# Shaping a nanobody against a Streptomyces ArsR regulator

A glutamate projects from a helix of this ArsR family transcriptional regulator from Streptomyces, and the starting nanobody gathers backbone groups from CDR1 and CDR2 around it.

Target sequence: MKTQEQDWDAEAAERAVAVLKAVSDPSRYRLLWELSHGEMPVGALAETLGAHLAATSQHLAKLRAAGLVSSRREGTRVFYRTAGTHIRGLLEEVALVADHPGDPPPPTPPTP

Starting nanobody: QVQLVESGGGLVQAGASLRLSCAASGSISDNGLGYMGWYRQAPGKQRELVAAITLSAGSPNYADSVKGRFTISRDRAKNMVYLQMNSLKPEDTAVYYCNFKEFSSDKTYDSWGQGTQVTVSS

Predicted starting complex, target first:
Amino acid sequence: MKTQEQDWDAEAAERAVAVLKAVSDPSRYRLLWELSHGEMPVGALAETLGAHLAATSQHLAKLRAAGLVSSRREGTRVFYRTAGTHIRGLLEEVALVADHPGDPPPPTPPTP
Amino acid sequence: QVQLVESGGGLVQAGASLRLSCAASGSISDNGLGYMGWYRQAPGKQRELVAAITLSAGSPNYADSVKGRFTISRDRAKNMVYLQMNSLKPEDTAVYYCNFKEFSSDKTYDSWGQGTQVTVSS
Repeated sequence: MKTQEQDWDAEAAERAVAVLKAVSDPSRYRLLWELSHGEMPVGALAETLGAHLAATSQHLAKLRAAGLVSSRREGTRVFYRTAGTHIRGLLEEVALVADHPGDPPPPTPPTP
Repeated sequence: QVQLVESGGGLVQAGASLRLSCAASGSISDNGLGYMGWYRQAPGKQRELVAAITLSAGSPNYADSVKGRFTISRDRAKNMVYLQMNSLKPEDTAVYYCNFKEFSSDKTYDSWGQGTQVTVSS
């Protein structure tokens, strides 16, 4: 039988912070966004970022270490995908937060 | 392009219910990320988010002022979003706008409806 819990769960917080640190980079946010729309080979991801393959691979390694993406090898090609069903929801919630904690009203559409 | 048509507004007494509907049509991605929702703007106030539902996860989000009274829902097959408004108060009086915001890999859509008036008399 559980006792009443009052304490901060430091281990859960560390895991959550690792996720947040992994997505707090513009390149890594962009990569995760692109992968939420479907699996992509690392070469296509590098082209999307306008970056070298090595730099793109380093970003993807950080996302993988945080549990946000996974990869598979097909011959000489490496393909990446988001690592679970909650990643798309995470991105959607971030977008809601970014859009709403004080957003100005949208512009009125111009009259023709 | 996505077009939004709101319906269901009107004049009601405090304590009554209304259901707003928003029909989305046009080029809608089945695999997009984003959200649909409702904003409102009362005279002299800033437009504020009332409720939103995320397109992929289907997660609802509500302004504190409407939690427990309003329910957002979506019919994905019909591309409809609904706002069930119960226990209406005079402070809910506003023009209610439907919004559709979707991010695809090569496009971002941010579409707004024309607005529908909701008036709650005391």

Every structure and outcome here reflects how a computational model sees the interface; none is a laboratory measurement. Residues are numbered sequentially along each chain, without an antibody numbering scheme.

That glutamate is the target's Glu92. On one side lie the target's Arg88, Trp33 and His37, and on the other its Leu96, Asp99 and His100. Each trial makes swaps in the template, the best binder so far.

## The loops around Arg88 and Glu92

Trial 1. The N31S, L33R, S104T variant, modelled with the target, is seemingly a far weaker binder. In the template, CDR1's Leu33 nestles among the target's Trp33, His37, Arg88, Leu91 and Glu92. Arginine would bring a positive charge into that partly greasy pocket, beside Arg88. The variant has no reliable pose, so this is only an inference.

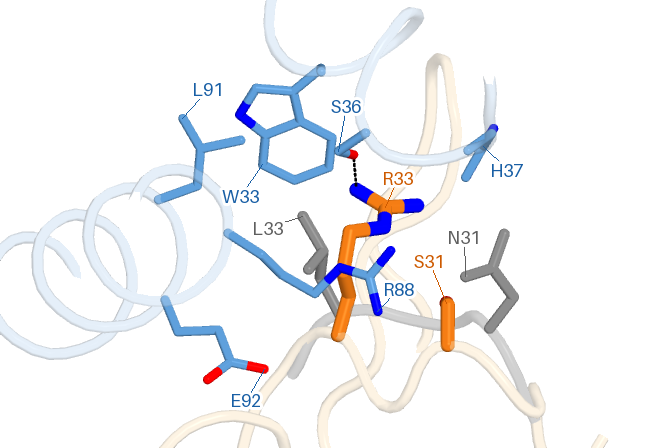
L33R and N31S near the target's Trp33, His37, Arg88 and Glu92, with old side chains gray, new ones orange and target residues blue. Throughout, dashed lines are the polar contacts of just the one model drawn; the text follows the consensus of the predictions, so the two can differ.

Trial 2. The binder bearing N31Q and G34R is predicted to engage the target far less tightly than the template does. The backbones of CDR1's Asn31 and Gly34 hydrogen-bond to the target's Arg88 and Glu92, respectively. No convincing complex emerges. Although arginine complements glutamate in charge, there may be no room for a side chain where the glycine sits.

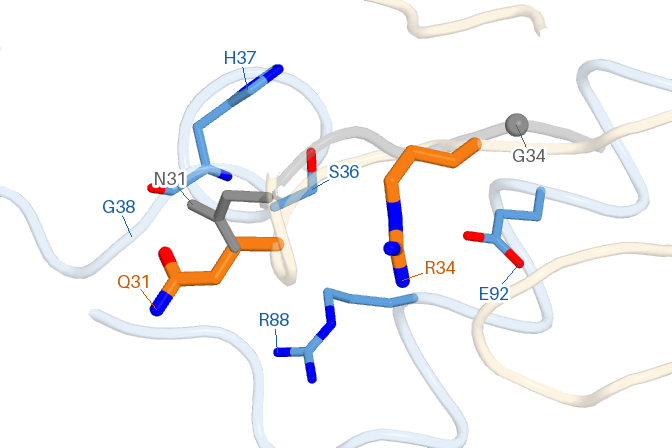
N31Q and G34R beside the target's His37, Arg88 and Glu92.

Trial 3. Where Y35I, S56D and F103W are made, predicted affinity drops steeply. The binder's Tyr35 lies against the target's Leu96 and His100 and hydrogen-bonds to Asp99, which isoleucine's side chain cannot do. Aspartate at CDR2 position 56 could pair with the target's Arg88 but might repel Glu92, while tryptophan adds bulk in CDR3. With the placement uncertain, these effects cannot be separated.

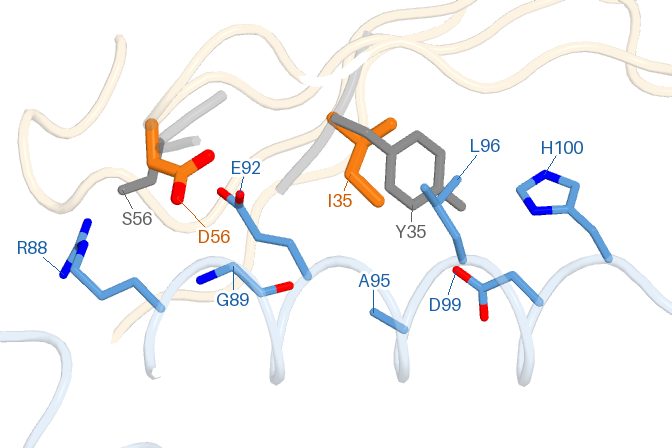
S56D and Y35I, overlaid on the template's pose, near the target's Arg88, Glu92, Leu96 and Asp99.

Trial 4. The L33E, G34H, T54K variant is expected to bind far less strongly than the template. The model cannot place it with confidence. Glutamate puts charge into Leu33's pocket, histidine adds a ring at Gly34, and lysine replaces the compact CDR2 threonine that hydrogen-bonds to the target's Glu92. Any of these could disturb the fit.

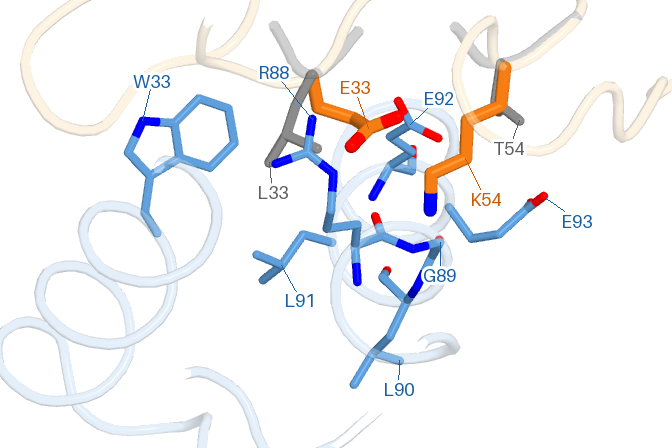
L33E and T54K, overlaid on the template's pose, near the target's Trp33, Arg88, Leu91 and Glu92.

Trial 5. Introducing Y35N, S56R and F103L greatly decreases predicted affinity, leaving no dependable pose. The binder gives up Tyr35's ring and Phe103, which rests on the target's Trp33 and Ala95. It also trades Ser56, a hydrogen-bond partner of the target's Arg88, for a like charge that may repel it.

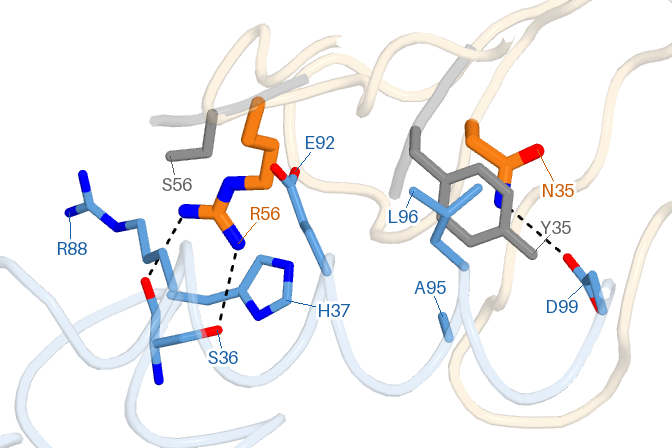
S56R and Y35N near the target's Arg88, Glu92, Leu96 and Asp99.

Trial 6. Modelled with the target, the T54Y, S104L variant appears to be a much weaker binder. Its position is unresolved. CDR3's Ser104 only grazes the target, whereas Thr54 sits against the target's Glu92, so crowding by the tyrosine is the more plausible cause.

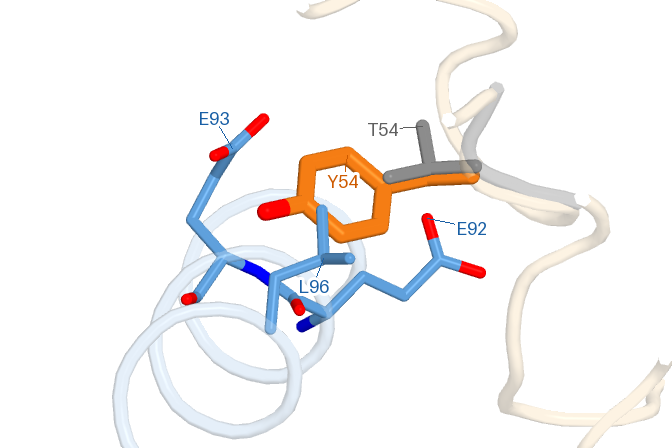
T54Y, overlaid on the template's pose, beside the target's Glu92, Glu93 and Leu96.

Trial 7. The binder bearing N31S and A57P is predicted to hold the target far less tightly than the template does. CDR2's Ala57 hydrogen-bonds to the target's Glu92 through its backbone. Proline lacks a backbone NH and restricts the loop's shape, which may explain why no credible pose forms, though N31S could contribute.

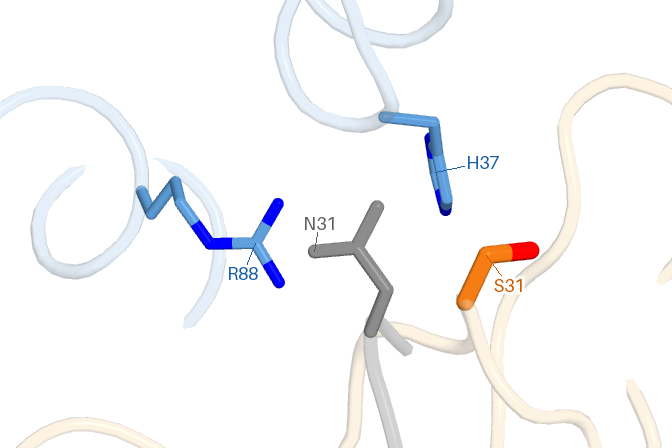
N31S, overlaid on the template's pose, near the target's His37 and Arg88.

## Around His37 and its neighbours

Trial 8. Where S59A, S105R and Y109E are made, predicted affinity climbs. CDR3's Ser105 simply rests on the target's His37. Arginine keeps that contact and reaches farther, forming a salt bridge with Glu34, hydrogen-bonding to the backbones of Glu34 and Gly38, and lying against Met40. The binder's Leu33 loses contact with the target's Trp33. Ala59 scarcely meets the target and Glu109 makes no lasting contact, so the arginine is the likeliest contributor, though it is not tested alone. All three swaps enter the template.

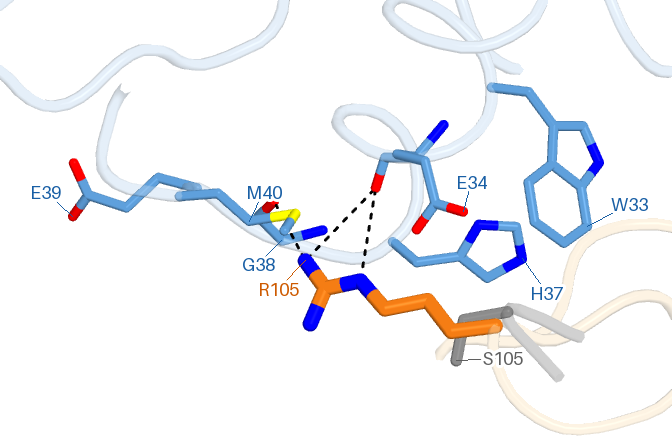
S105R among the target's Glu34, His37, Gly38 and Met40.

Trial 9. The L33N, G34N, S104R variant is expected to engage the target far less strongly than the template. No trustworthy pose results. Asparagine is close to leucine in size but polar, so it probably suits the pocket by the target's Leu91 poorly. The binder also loses Gly34 and gains a long side chain at position 104.

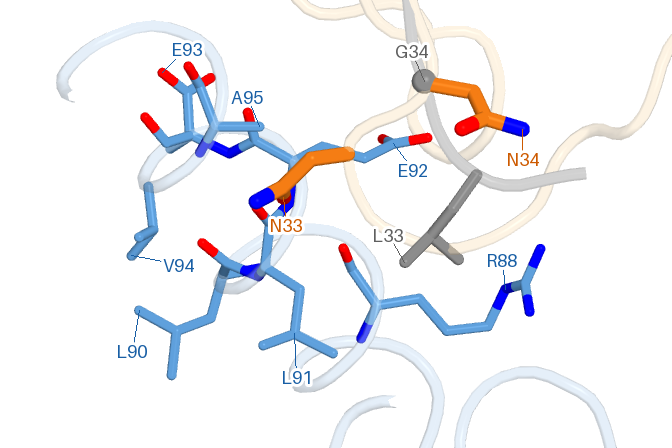
L33N and G34N, overlaid on the template's pose, near the target's Arg88, Leu91, Glu92 and Ala95.

Trial 10. Introducing N31E, G32Y and N61R sharply lowers predicted affinity. Binder positions 31 and 32 keep their backbone bonds to the target's Arg88, and Tyr32 adds packing on His37. CDR2's Arg61 forms a salt bridge with the target's Glu93 and leans on Leu96. The binder's Asp30 and Ala52 also gain contacts, while its Leu55 loses a backbone bond to Glu92. These mostly attractive contacts do not explain so large a decline.

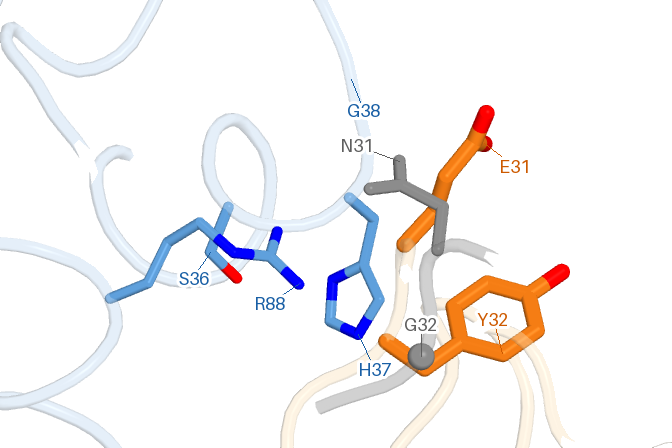
N31E and G32Y beside the target's Ser36, His37 and Arg88.

## The helix face from Arg88 to Asp99

Trial 11. The Y35W, A59H, N61H variant, modelled in the complex, is seemingly a stronger binder. Trp35 gives up tyrosine's hydrogen bond to the target's Asp99, but its broader ring covers Ala95, Leu96, Asp99 and His100. In CDR2, Ala59 and Asn61 only brush the target. Both histidines hydrogen-bond to its Glu93, and His61 also packs against Leu96. Wider coverage and new polar partners may both help, and the template takes all three swaps.

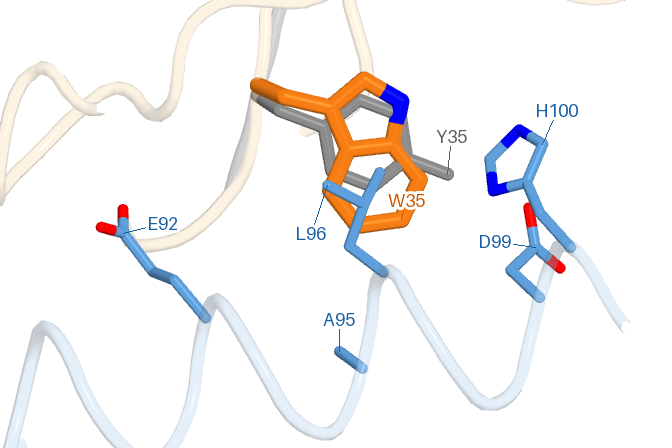
Y35W against the target's Ala95, Leu96, Asp99 and His100.

Trial 12. The binder bearing N31S, S56M and S104N is predicted to engage less tightly than the template does. In this template, Asn31 hydrogen-bonds to the target's Arg88 and His37 backbone, while the shorter serine merely skims His37. Met56 keeps a backbone bond to the target's Glu92 but lacks serine's hydrogen bond to Arg88, and the binder's Gly32 lets go of Arg88 too. Asn104 stays peripheral. The thinner network around Arg88 probably outweighs a new contact between the binder's Leu33 and the target's Ser36.

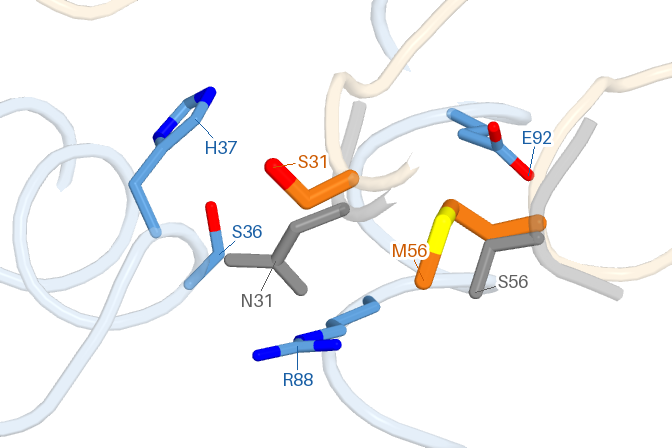
S56M and N31S near the target's Ser36, His37, Arg88 and Glu92.

## From Trp33 across to His100

Trial 13. Where L55F and F103V are made, predicted affinity slips. Val103 still touches the target's Trp33 but loses phenylalanine's contact with Ala95 and its backbone bond to His37. In CDR2, Phe55 keeps its backbone bond to the target's Glu92, while Ala57 loses its own and Ser56 gains a hydrogen bond there. Either lost backbone bond could account for the decline.

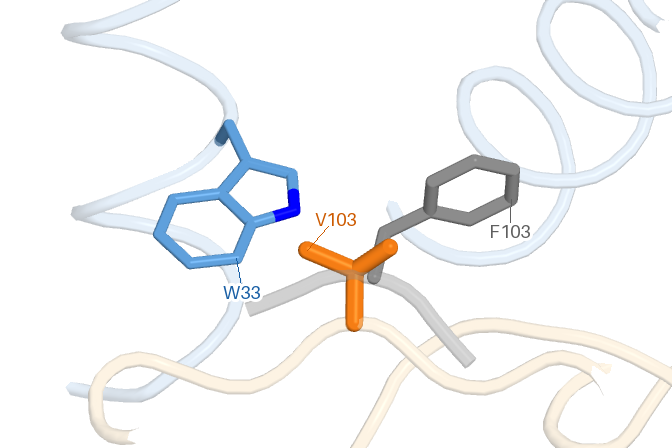
F103V beside the target's Trp33, with the template overlaid on the variant's pose.

Trial 14. The G34Q, K101A, S104R variant is expected to bind far less strongly than the template. Alanine cannot make the salt bridge that joins CDR3's Lys101 to the target's Asp99, and glutamine may crowd Gly34's approach to Glu92. The model finds no firm pose, so the role of each swap, S104R included, stays open.

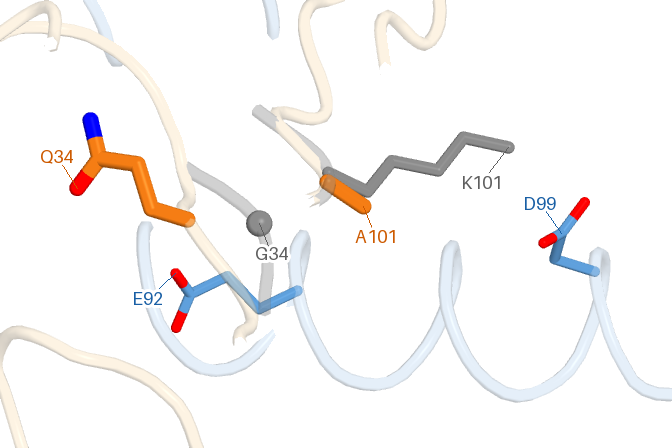
G34Q and K101A, overlaid on the template's pose, near the target's Glu92 and Asp99.

Trial 15. Introducing F103S and D110N increases predicted affinity. Ser103 gives up packing on the target's Trp33 and Ala95 but, unlike valine, keeps the backbone bond to His37. That bond may matter more than the ring. CDR3 position 110 has no persistent target contact before or after. Removing its negative charge might help near an acidic site, but the contacts do not explain the gain. Both swaps join the template.

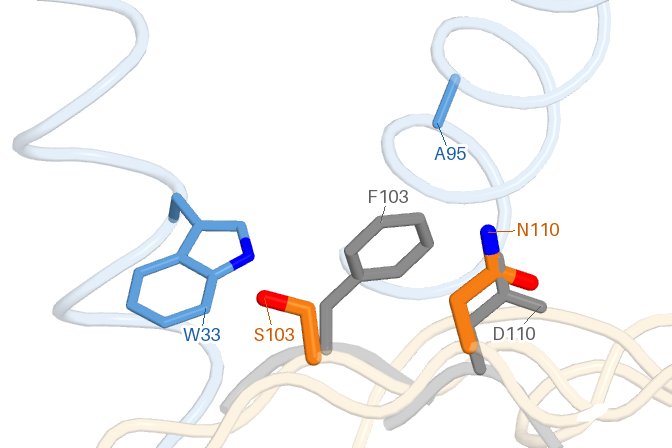
F103S and D110N, with the target's Trp33 and Ala95.

Trial 16. Modelled with the target, the G32R, S56Y, R105T variant looks like a far weaker binder, with no settled pose. Threonine cannot reproduce Arg105's salt bridge to the target's Glu34. The other swaps put large side chains, one positively charged, where the binder's small Gly32 and Ser56 meet the target's Arg88.

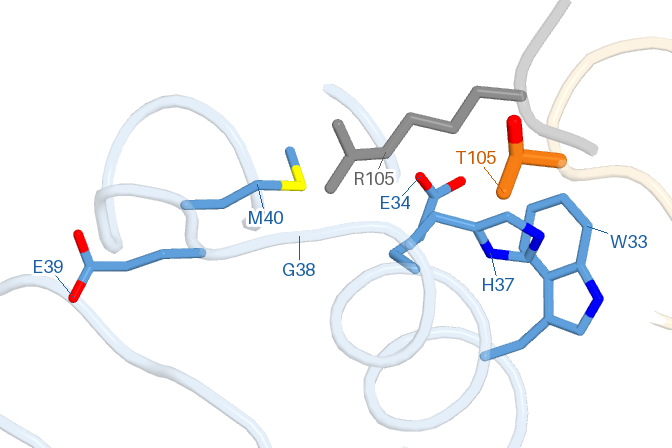
R105T, overlaid on the template's pose, near the target's Glu34, His37, Gly38 and Met40.

Trial 17. The binder bearing W35Y, S103F and R105S is predicted to engage far less tightly than the template does. These swaps restore starting residues. Tyr35 regains its hydrogen bond to the target's Asp99 but leaves Ala95. Phe103 packs on the target's Trp33 and Ala95 again, and the binder's Leu33 returns to Trp33. Ser105 hardly reaches the target's Glu34, so the arginine's network disappears. The result supports Trp35, Ser103 and Arg105 as a group without ranking them.

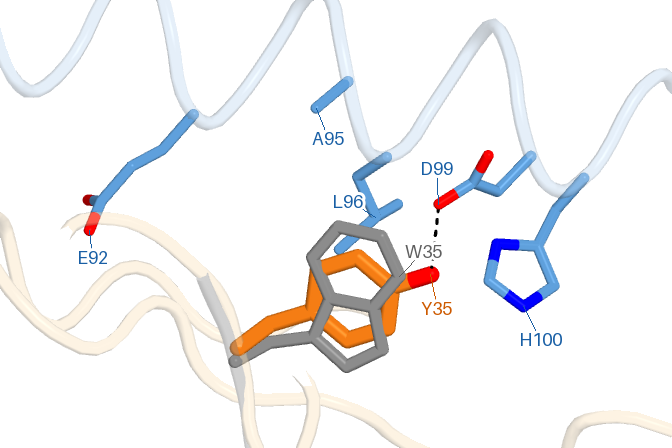
W35Y against the target's Ala95, Leu96, Asp99 and His100.

## The whole interface

The best design is the one from trial 15, carrying Y35W, S59H, N61H, F103S, S105R, Y109E and D110N. It is predicted to bind far better than the starting nanobody, with moderate confidence in the interface.

Final nanobody: QVQLVESGGGLVQAGASLRLSCAASGSISDNGLGWMGWYRQAPGKQRELVAAITLSAGHPHYADSVKGRFTISRDRAKNMVYLQMNSLKPEDTAVYYCNFKESSRDKTENSWGQGTQVTVSS

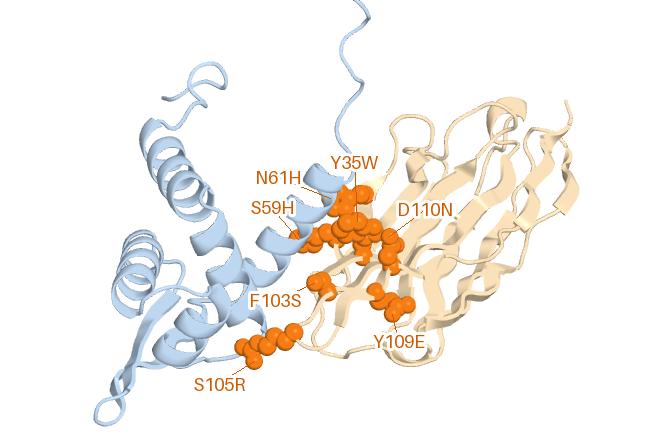
The final complex, with the target pale blue, the binder pale orange and side chains that differ from the start as orange spheres.

At the centre, the predictions favor keeping the binder backbones of Gly34, Leu55, Ser56 and Ala57 bonded to the target's Glu92, with a compact Thr54 alongside. The target's Arg88 is served by the small residues Asn31, Gly32 and Ser56, and the pocket by its Leu91 by a hydrophobic Leu33.

Farther along the helix, they favor a broad aromatic side chain at binder position 35, histidines at 59 and 61 for the target's Glu93, and Lys101 opposite Asp99. The framework's Tyr39 and Leu49, never varied, meet the target's His100. In CDR3, they favor a long, positive Arg105 reaching the target's Glu34, and a residue at 103 that keeps its backbone bond to His37, for which serine suffices.

The predictions disfavor charged or polar replacements for Leu33, side chains in place of the CDR1 glycines, bulk at 54 or 56, and proline at 57. Because every swap comes with others, these preferences are inferred from combinations. Extra contacts at the edge appear to count for little unless the close backbone fit around the target's Arg88 and Glu92 is preserved.